The target is a bacterial LytTr DNA-binding domain protein.

Target sequence: MIKCIAIDDEPHALRQLAEYIEAVPYLSLEGSFESAFDACNFLHDNAIDLIFVDINMPDINGIDFVKSLSKNVKIVFITAHSEFAYEGFQLDAADYLLKPISFTDFLKSANKVNERYFQQNSSLPEIQQNRDYLFIKSEYRVIRINFKDIKYIESKREYVKIFLDGSEPITTLMSIKKLEETLPGNMFMRVHRSFIVNLDKITVVERNRIIFDNKVYIPISENYGEKFQEYMEKGFV

Starting minibinder: STPAEDVARKTVAIQKRTGDPREIKRQMRQLVKQYRMTIPDLEQLKDILMDVIPLKFEIAIKAIIYAFMRELQ

Predicted starting complex, target first:
């Protein structure tokens, strides 16, 4: 988890940036501020890895703010004006984004910064494995899906369909094997070549099938059923 | 005493009266103008204040001084 903050004096721009940050699974938004001075107070008491900061701000501009920081904090500048790129390079900024920012451009920048500065060869703490969600690209957008909202996942050739509690299913281009490897094994289990279930969402099991919403029957195949049988046996009183 | 030394002493007094960086900046700007401080004076002020100001205010005060230097250029 990369602990970050966002600073922009324009409330709508700040909200959009906060939404973009929250949509990226390895970023943890620790605060958002309309004033560099409010961010200064926060930084005294909190360890932050990455700052997204607007250059043009009325009380203290982003360049002067960054000059006052320690070298341990990585900076992504955000600006409406391309002429500030030279000053950003002089401050060894991690990246430079030109407004208006699409989520795609933000995600490319965040991925580059993560790979260059935060993907060390040392073992990562287990804390990053405690994420409660994942991001799925569906059509022209990225959708955040909380693990607790997933009921089950169905494979349809090249696509998977993620069935959610209280929302419409989401379809994405991804292999079910890749998704199985990404999902936490203590919450999700593959029970069929075409199905992964959320173990916490199972309420009815009948012979060799799992029943959702009294209508959906998910088969448990022999090849995948042994592990599920062991799980069910541990749950018997 | 130098202008930087005088302004530093007054800035500490301001910081003790208010914890608001915006008010600190406003009053510091008045002092910078009153003492006709130059870029070298502001560098000396920064060095003095970093030794005496509470760590809580270090980032904000440094950023304020950089802003004044930019205004003088």
């Amino acid at each position: 988890m990369i602990k970050c903050i966002a600073i922009d004096d324009e409330p709508h721009a700040l909200r959009q940036l906060a939404e973009y940050i929250e949509a990226v699974p390895y970023l943890s938004l620790e605060g958002s501020f309309e004033s560099a001075f409010d961010a200064c107070n926060f930084l005294h008491d909190n360890a932050i890895d990455l700052i997204f900061v607007d250059i043009n701000m009325p009380d203290i501009n982003g360049i002067d703010f960054v000059k006052s920081l320690s070298k341990n904090v990585k900076i992504v500048f955000i600006t409406a004006h391309s002429e500030f790129a030279y000053e950003g390079f002089q401050l060894d900024a991690a990246d430079y984004l030109l407004k208006p920012i699409s989520f795609t451009d933000f995600l490319k920048s965040a991925n580059k910064v993560n790979e260059r500065y935060f993907q060390q060869n040392s073992s990562l703490p287990e804390i990053q494995q405690n994420r409660d969600y994942l991001f799925i690209k569906s059509e022209y957008r990225v959708i955040r899906i909380n693990f607790k909202d997933i009921k089950y996942i169905e494979s349809k050739r090249e696509y998977v369909k993620i069935f959610l509690d209280g929302s419409e299913p989401i379809t994405t281009l991804m292999s079910i094997k890749k998704l199985e490897e990404t999902l936490p094994g203590n919450m999700f289990m593959r029970v069929h070549r075409s199905f992964i279930v959320n173990l916490d969402k199972i309420t009815v099991v009948e012979r060799n099938r799992i029943i959702f919403d009294n209508k959906v029957y998910i088969p448990i195949s022999e090849n995948y059923g042994e592990k599920f049988q062991e799980y069910m046996e541990k749950g018997f009183v | 005493s130098t202008p930087a030394e005088d302004v530093a002493r007054k800035t500490v007094a301001i910081q003790k009266r208010t914890g608001d960086p915006r008010e600190i900046k406003r009053q510091m700007r008045q002092l910078v103008k009153q003492y006709r401080m130059t870029i070298p004076d502001l560098e000396q002020l920064k060095d003095i204040l970093m030794d005496v100001i509470p760590l809580k205010f270090e980032i904000a005060i440094k950023a304020i001084i950089y802003a004044f230097m930019r205004e003088l250029q």

Every structure and binding effect described here is a computer prediction, not a measurement.

## Variant 1: positions 13, 19 and 25

The starting binder takes three replacements: A to E at position 13, G to S at position 19 and K to F at position 25. Of the old residues, only K25, in helix 2, steadily touches the target, lying against F37 and hydrogen bonding to the backbone of D59.

The variant is predicted to bind worse. It has no reliable modelled pose, so the cause stays open, and the starting design remains the running best.

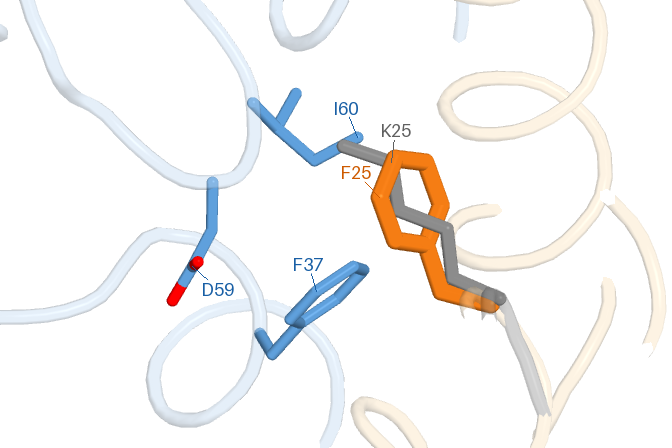
K to F at position 25, overlaid on the earlier pose, with the old side chain in gray, the new one in orange and target F37, D59 and I60 in blue. In every panel, a dashed line is a polar contact in that particular model; a bond that most other predictions lack is treated as absent in the text.

## Variant 2: positions 21, 56 and 64

Next come P to M at position 21 in helix 2, and K to Q at position 56 and I to V at position 64 in helix 4. Binder P21 and I64 both touch target F37, while K56 rests on target H44.

Predicted affinity falls, and the binder's placement becomes uncertain. Disturbed packing around F37 is plausible, but no single replacement can be blamed.

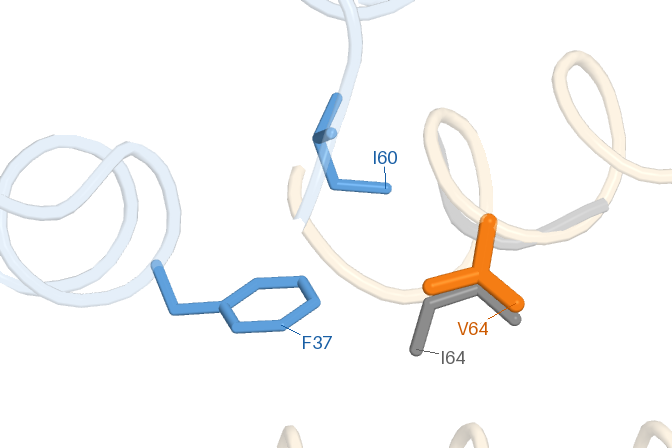
I to V at position 64, beside target F37 and I60.

## Variant 3: position 21

This variant makes one replacement, P to Y at position 21. The proline sits against target F37.

Predicted affinity rises, making this the running best. Y21 keeps the F37 contact and also reaches target N41, touching it and forming a hydrogen bond. Tyrosine probably suits the spot because it offers both an aromatic ring and a polar hydroxyl. Elsewhere, the backbone of binder I53 gains a hydrogen bond to target N223, while binder R22 loses its bond to target S35.

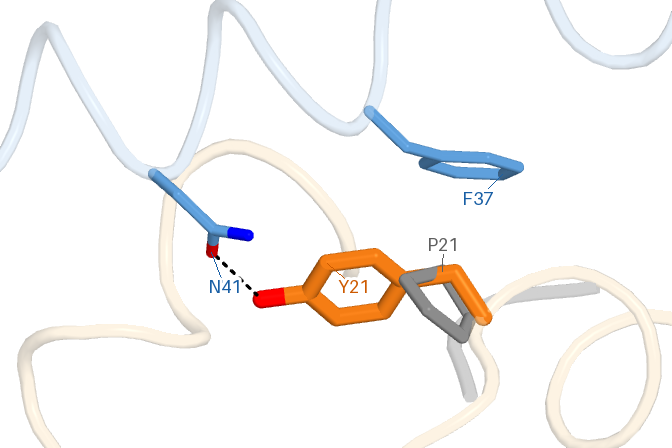
P to Y at position 21, with target F37 and N41.

## Variant 4: positions 25, 43 and 52

K to M at position 25 comes with two helix 3 replacements, E to D at position 43 and V to I at position 52. K25 hydrogen bonds to the backbone of target D59, E43 has no lasting target contact, and V52 only grazes target N223.

The combination is predicted to stabilize the complex, and all three carry forward. M25 lies against target D59 and I60, while D43 and I52 make no steady contact and binder L55 leaves target N223. A flexible, nonpolar methionine may suit I60 better than lysine does, though its effect is not isolated.

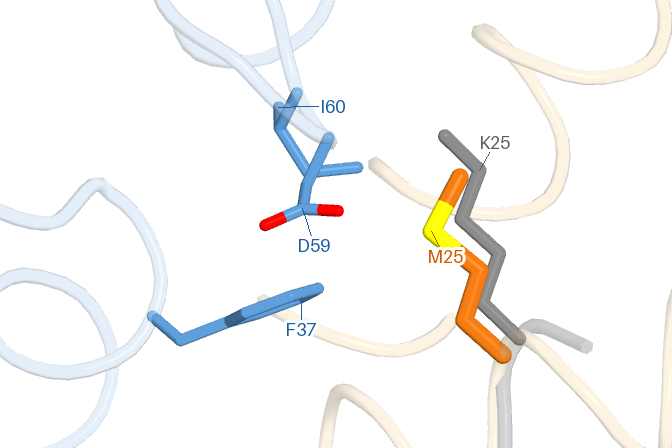
K to M at position 25, near target F37, D59 and I60.

## Variant 5: positions 13, 21 and 52

The replacements are A to E at position 13, Y to P at position 21 and I to V at position 52. Among the old residues, only Y21 engages the target, at F37 and N41.

This variant is predicted to bind much worse. P21 touches F37 but not N41, and E13 and V52 stay off the interface. Binder R22 also shifts its salt bridge from target D59 to D38, and F37 trades contact with binder A60 for M25. Losing the N41 hydrogen bond may contribute, but the replacements cannot be separated here.

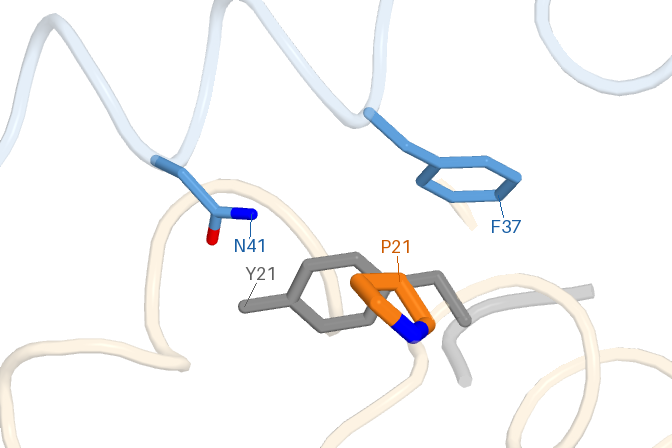
Y to P at position 21, with target F37 and N41.

## Variant 6: positions 25, 66 and 70

M to K at position 25 joins Y to H at position 66 and R to Y at position 70. M25 touches target D59 and I60. In helix 4, Y66 lies across target D64, K67 and S68, and R70 forms salt bridges with target D64 and E87, close to the like charge of K67.

Predicted affinity falls sharply, and no dependable pose emerges. Tyrosine cannot replace arginine's salt bridges, which may matter, as may either of the other replacements.

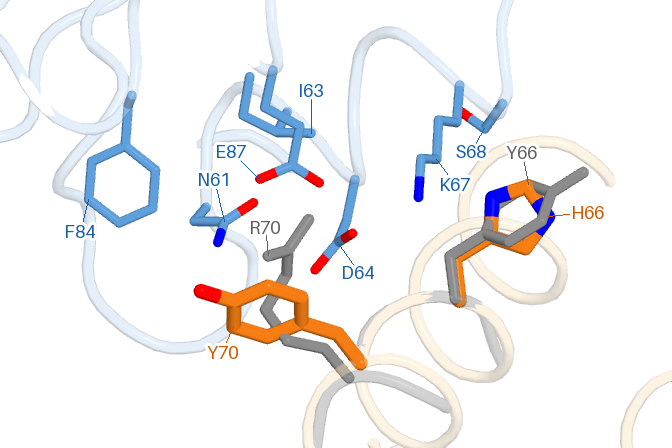
R to Y at position 70 and Y to H at position 66, overlaid on the earlier pose near target D64, K67, S68, F84 and E87.

## Variant 7: position 2

The sole replacement is T to S at position 2, in the loop at the binder's N terminus. T2 has no steady contact with the target.

The variant is predicted to bind much better and becomes the running best. S2 makes no steady contact either. Binder M25 gains packing against target F37 and binder R70 loses packing against target D64, but these shifts do not readily explain so large a gain.

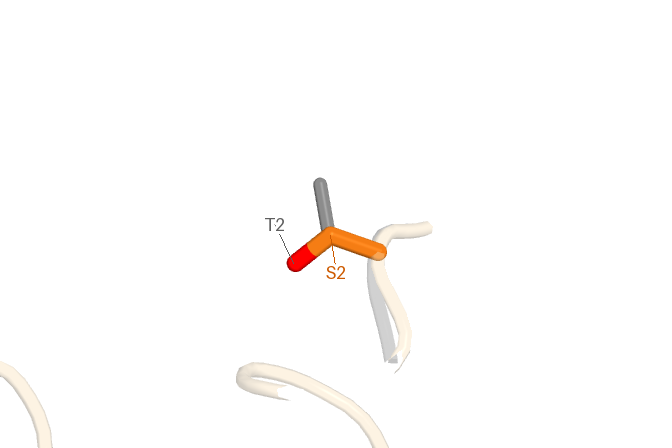
T to S at position 2, with no target residue near enough to draw.

## Variant 8: position 13

A to E at position 13 now appears alone. The alanine sits in helix 1, off the interface.

The replacement is predicted to destabilize the complex. E13 also stays off the target, while binder I59 and R70 gain packing against target L43 and D64, respectively. The contacts leave the loss unexplained.

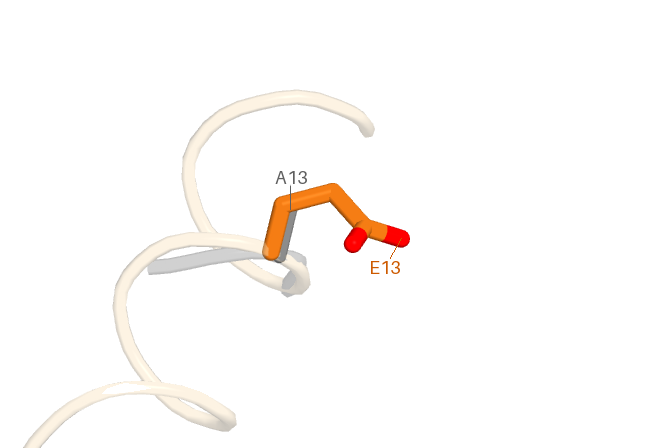
A to E at position 13, with no target residue in drawing range.

## Variant 9: position 21

Here Y to P at position 21 is the only replacement. The tyrosine rests on target F37 and hydrogen bonds to target N41.

Predicted affinity falls steeply. Proline retains the F37 contact but has no side-chain group to bond with N41. Together with variants 3 and 5, this suggests that tyrosine's ring and polar reach provide something that merely touching F37 does not.

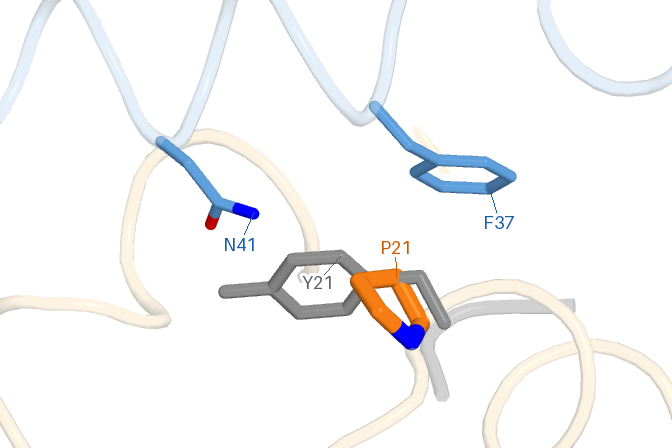
Y to P at position 21, beside target F37 and N41.

## Variant 10: positions 25, 36 and 60

This variant combines M to F at position 25, R to G at position 36 and A to P at position 60. M25 touches target F37, D59 and I60, the loop residue R36 has no steady target partner, and A60 sits against target F37 and C40.

The set is predicted to destabilize the complex greatly, and the binder cannot be placed with confidence. Proline may distort helix 4, or a rigid phenylalanine may fit poorly at position 25, but neither is tested alone.

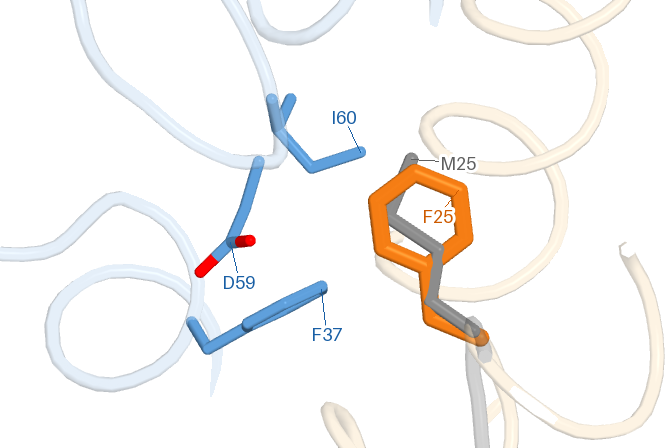
M to F at position 25, with target F37, D59 and I60.

## Variant 11: position 66

Y to W at position 66 changes the aromatic residue that lies across target D64, K67 and S68.

The variant is predicted to bind far worse. Without a trustworthy pose, there are no new contacts to read. Tryptophan's larger ring system may not fit, or tyrosine's hydroxyl may be missed.

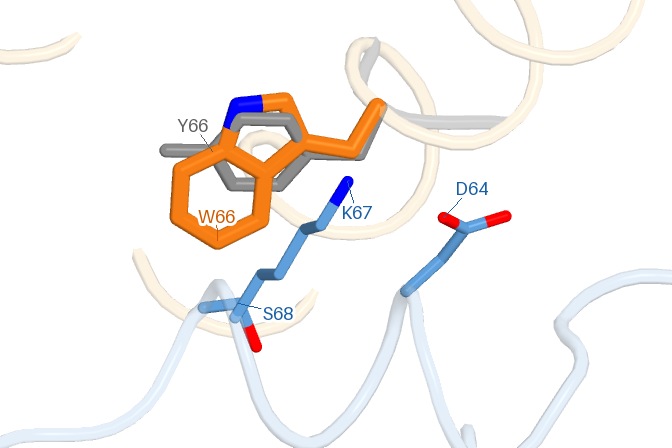
Y to W at position 66, overlaid on the earlier pose beside target D64, K67 and S68.

## Variant 12: position 62

K to E at position 62 reverses a charge in helix 4, where the lysine leans on target S68.

A large fall in predicted affinity follows. E62 still touches S68, while binder M25 loses target F37 and binder R22 gains packing against target D59. A negative charge may be unwelcome near this partly acidic surface, though no direct repulsion appears.

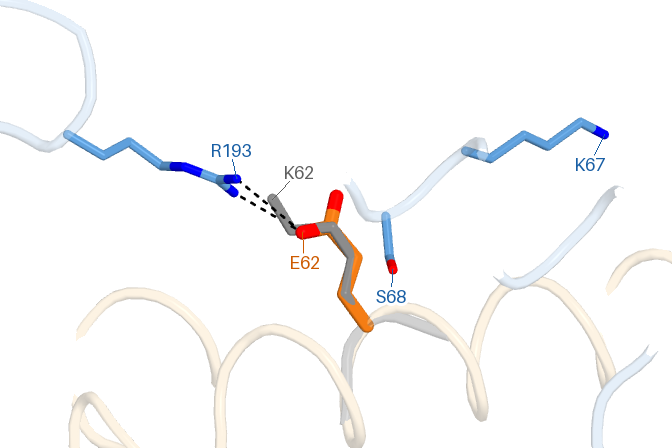
K to E at position 62, with target K67, S68 and R193.

## Variant 13: position 22

The replacement is R to P at position 22, in helix 2. The arginine touches target F37, hydrogen bonds to target S35 and forms a salt bridge with target D59.

This is predicted to destabilize the complex strongly. P22 keeps only the F37 contact. The lost polar interactions probably outweigh the packing that binder I59 and R70 gain elsewhere.

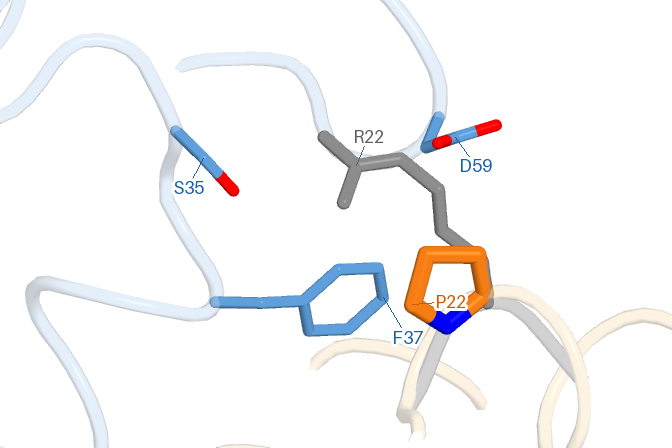
R to P at position 22, among target S35, F37 and D59.

## Variant 14: position 62

K to Y at position 62 puts an aromatic ring in place of the lysine touching target S68.

Predicted affinity falls a long way. Yet Y62 keeps S68 and adds a hydrogen bond to target R193, and binder R22, I59 and R70 all gain packing. These contacts do not account for the result. Since glutamate also fares poorly, lysine's positive charge or flexibility may be what matters.

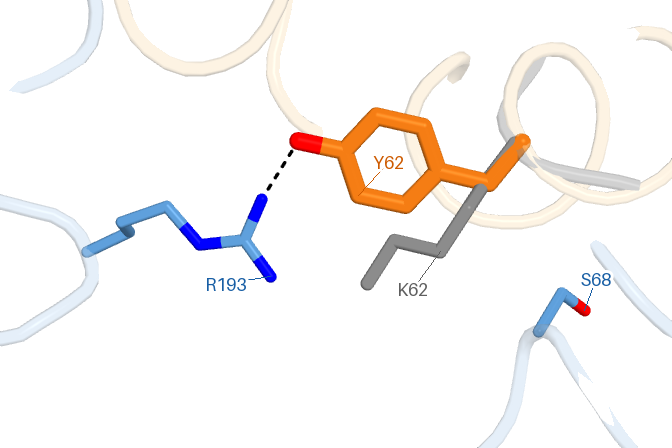
K to Y at position 62, with target S68 and R193.

## Variant 15: position 59

I to T at position 59 puts a smaller, polar side chain in helix 4. The isoleucine nestles against target C40 and L69 and has a backbone hydrogen bond with target S68.

The variant is predicted to bind much worse. T59 preserves that bond and the C40 contact, but lies against S68 instead of L69. Lost hydrophobic packing is the likely cost.

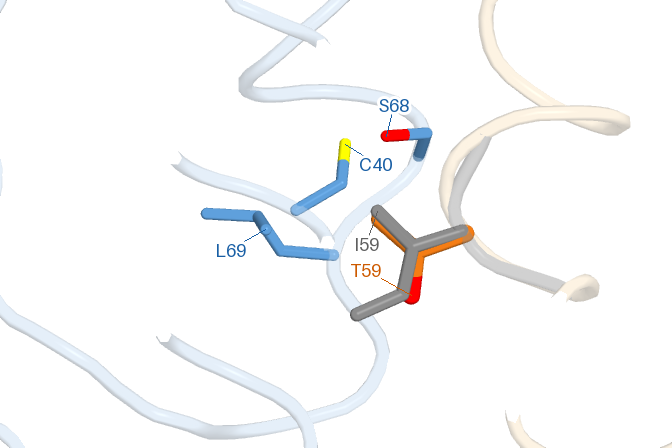
I to T at position 59, near target C40, S68 and L69.

## Variant 16: position 67

A to R at position 67 lengthens a helix 4 side chain that only brushes target D59, I60 and D64.

Predicted affinity falls. R67 touches D59 and hydrogen bonds to its backbone, and binder R22 and I59 gain packing, but binder M25 loses target I60. The arginine may be crowding out a more useful nonpolar contact.

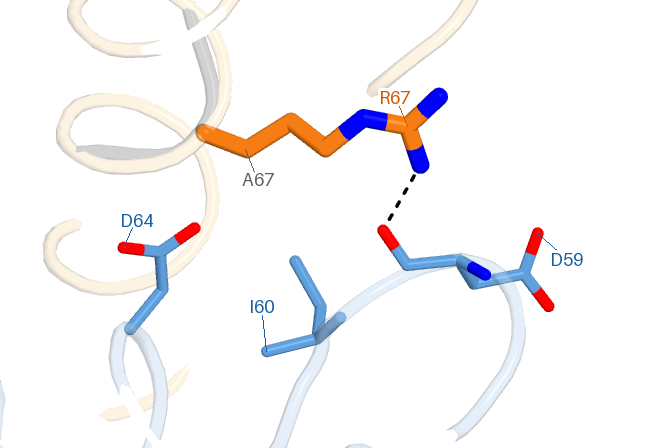
A to R at position 67, with target D59, I60 and D64.

## What this target wants

The overall best is variant 7, which is predicted to bind much better than the start and has a confidently modelled interface. It carries T to S at position 2, P to Y at position 21, K to M at position 25, E to D at position 43 and V to I at position 52.

Final sequence: SSPAEDVARKTVAIQKRTGDYREIMRQMRQLVKQYRMTIPDLDQLKDILMDIIPLKFEIAIKAIIYAFMRELQ

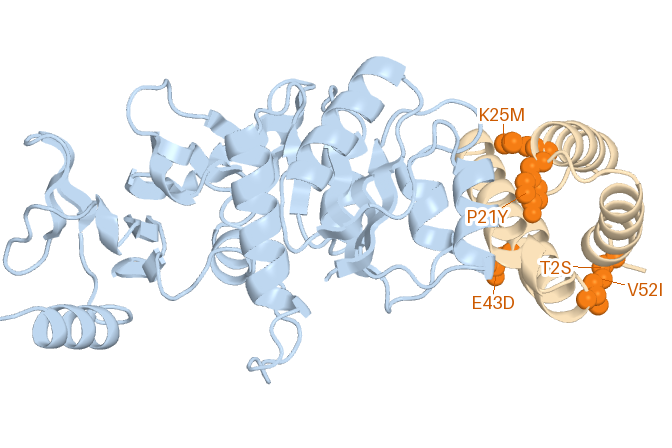
The final complex, with the target in pale blue, the binder in pale orange and side chains that differ from the start as orange spheres.

The predictions favor a binder whose helices 2 and 4 cover target F37, C40, I60 and L69 with nonpolar side chains, bordered by polar interactions. On binder helix 2, that means tyrosine at 21 to reach target N41, arginine at 22 for target S35 and D59, and possibly a flexible, nonpolar methionine at 25.

On helix 4, they favor hydrophobic isoleucine at 59, lysine at 62, tyrosine at 66 and a small residue at 67. Binder K56, A60, A63 and I64 add packing, and R70 pairs with target D64 and E87, though none of these five is tested alone. Away from the interface, serine at 2 and alanine at 13 are preferred for unclear reasons.

The predictions argue against proline at 21 or 22, threonine at 59, glutamate or tyrosine at 62, and extra bulk at 66 or 67, even where a replacement adds a hydrogen bond.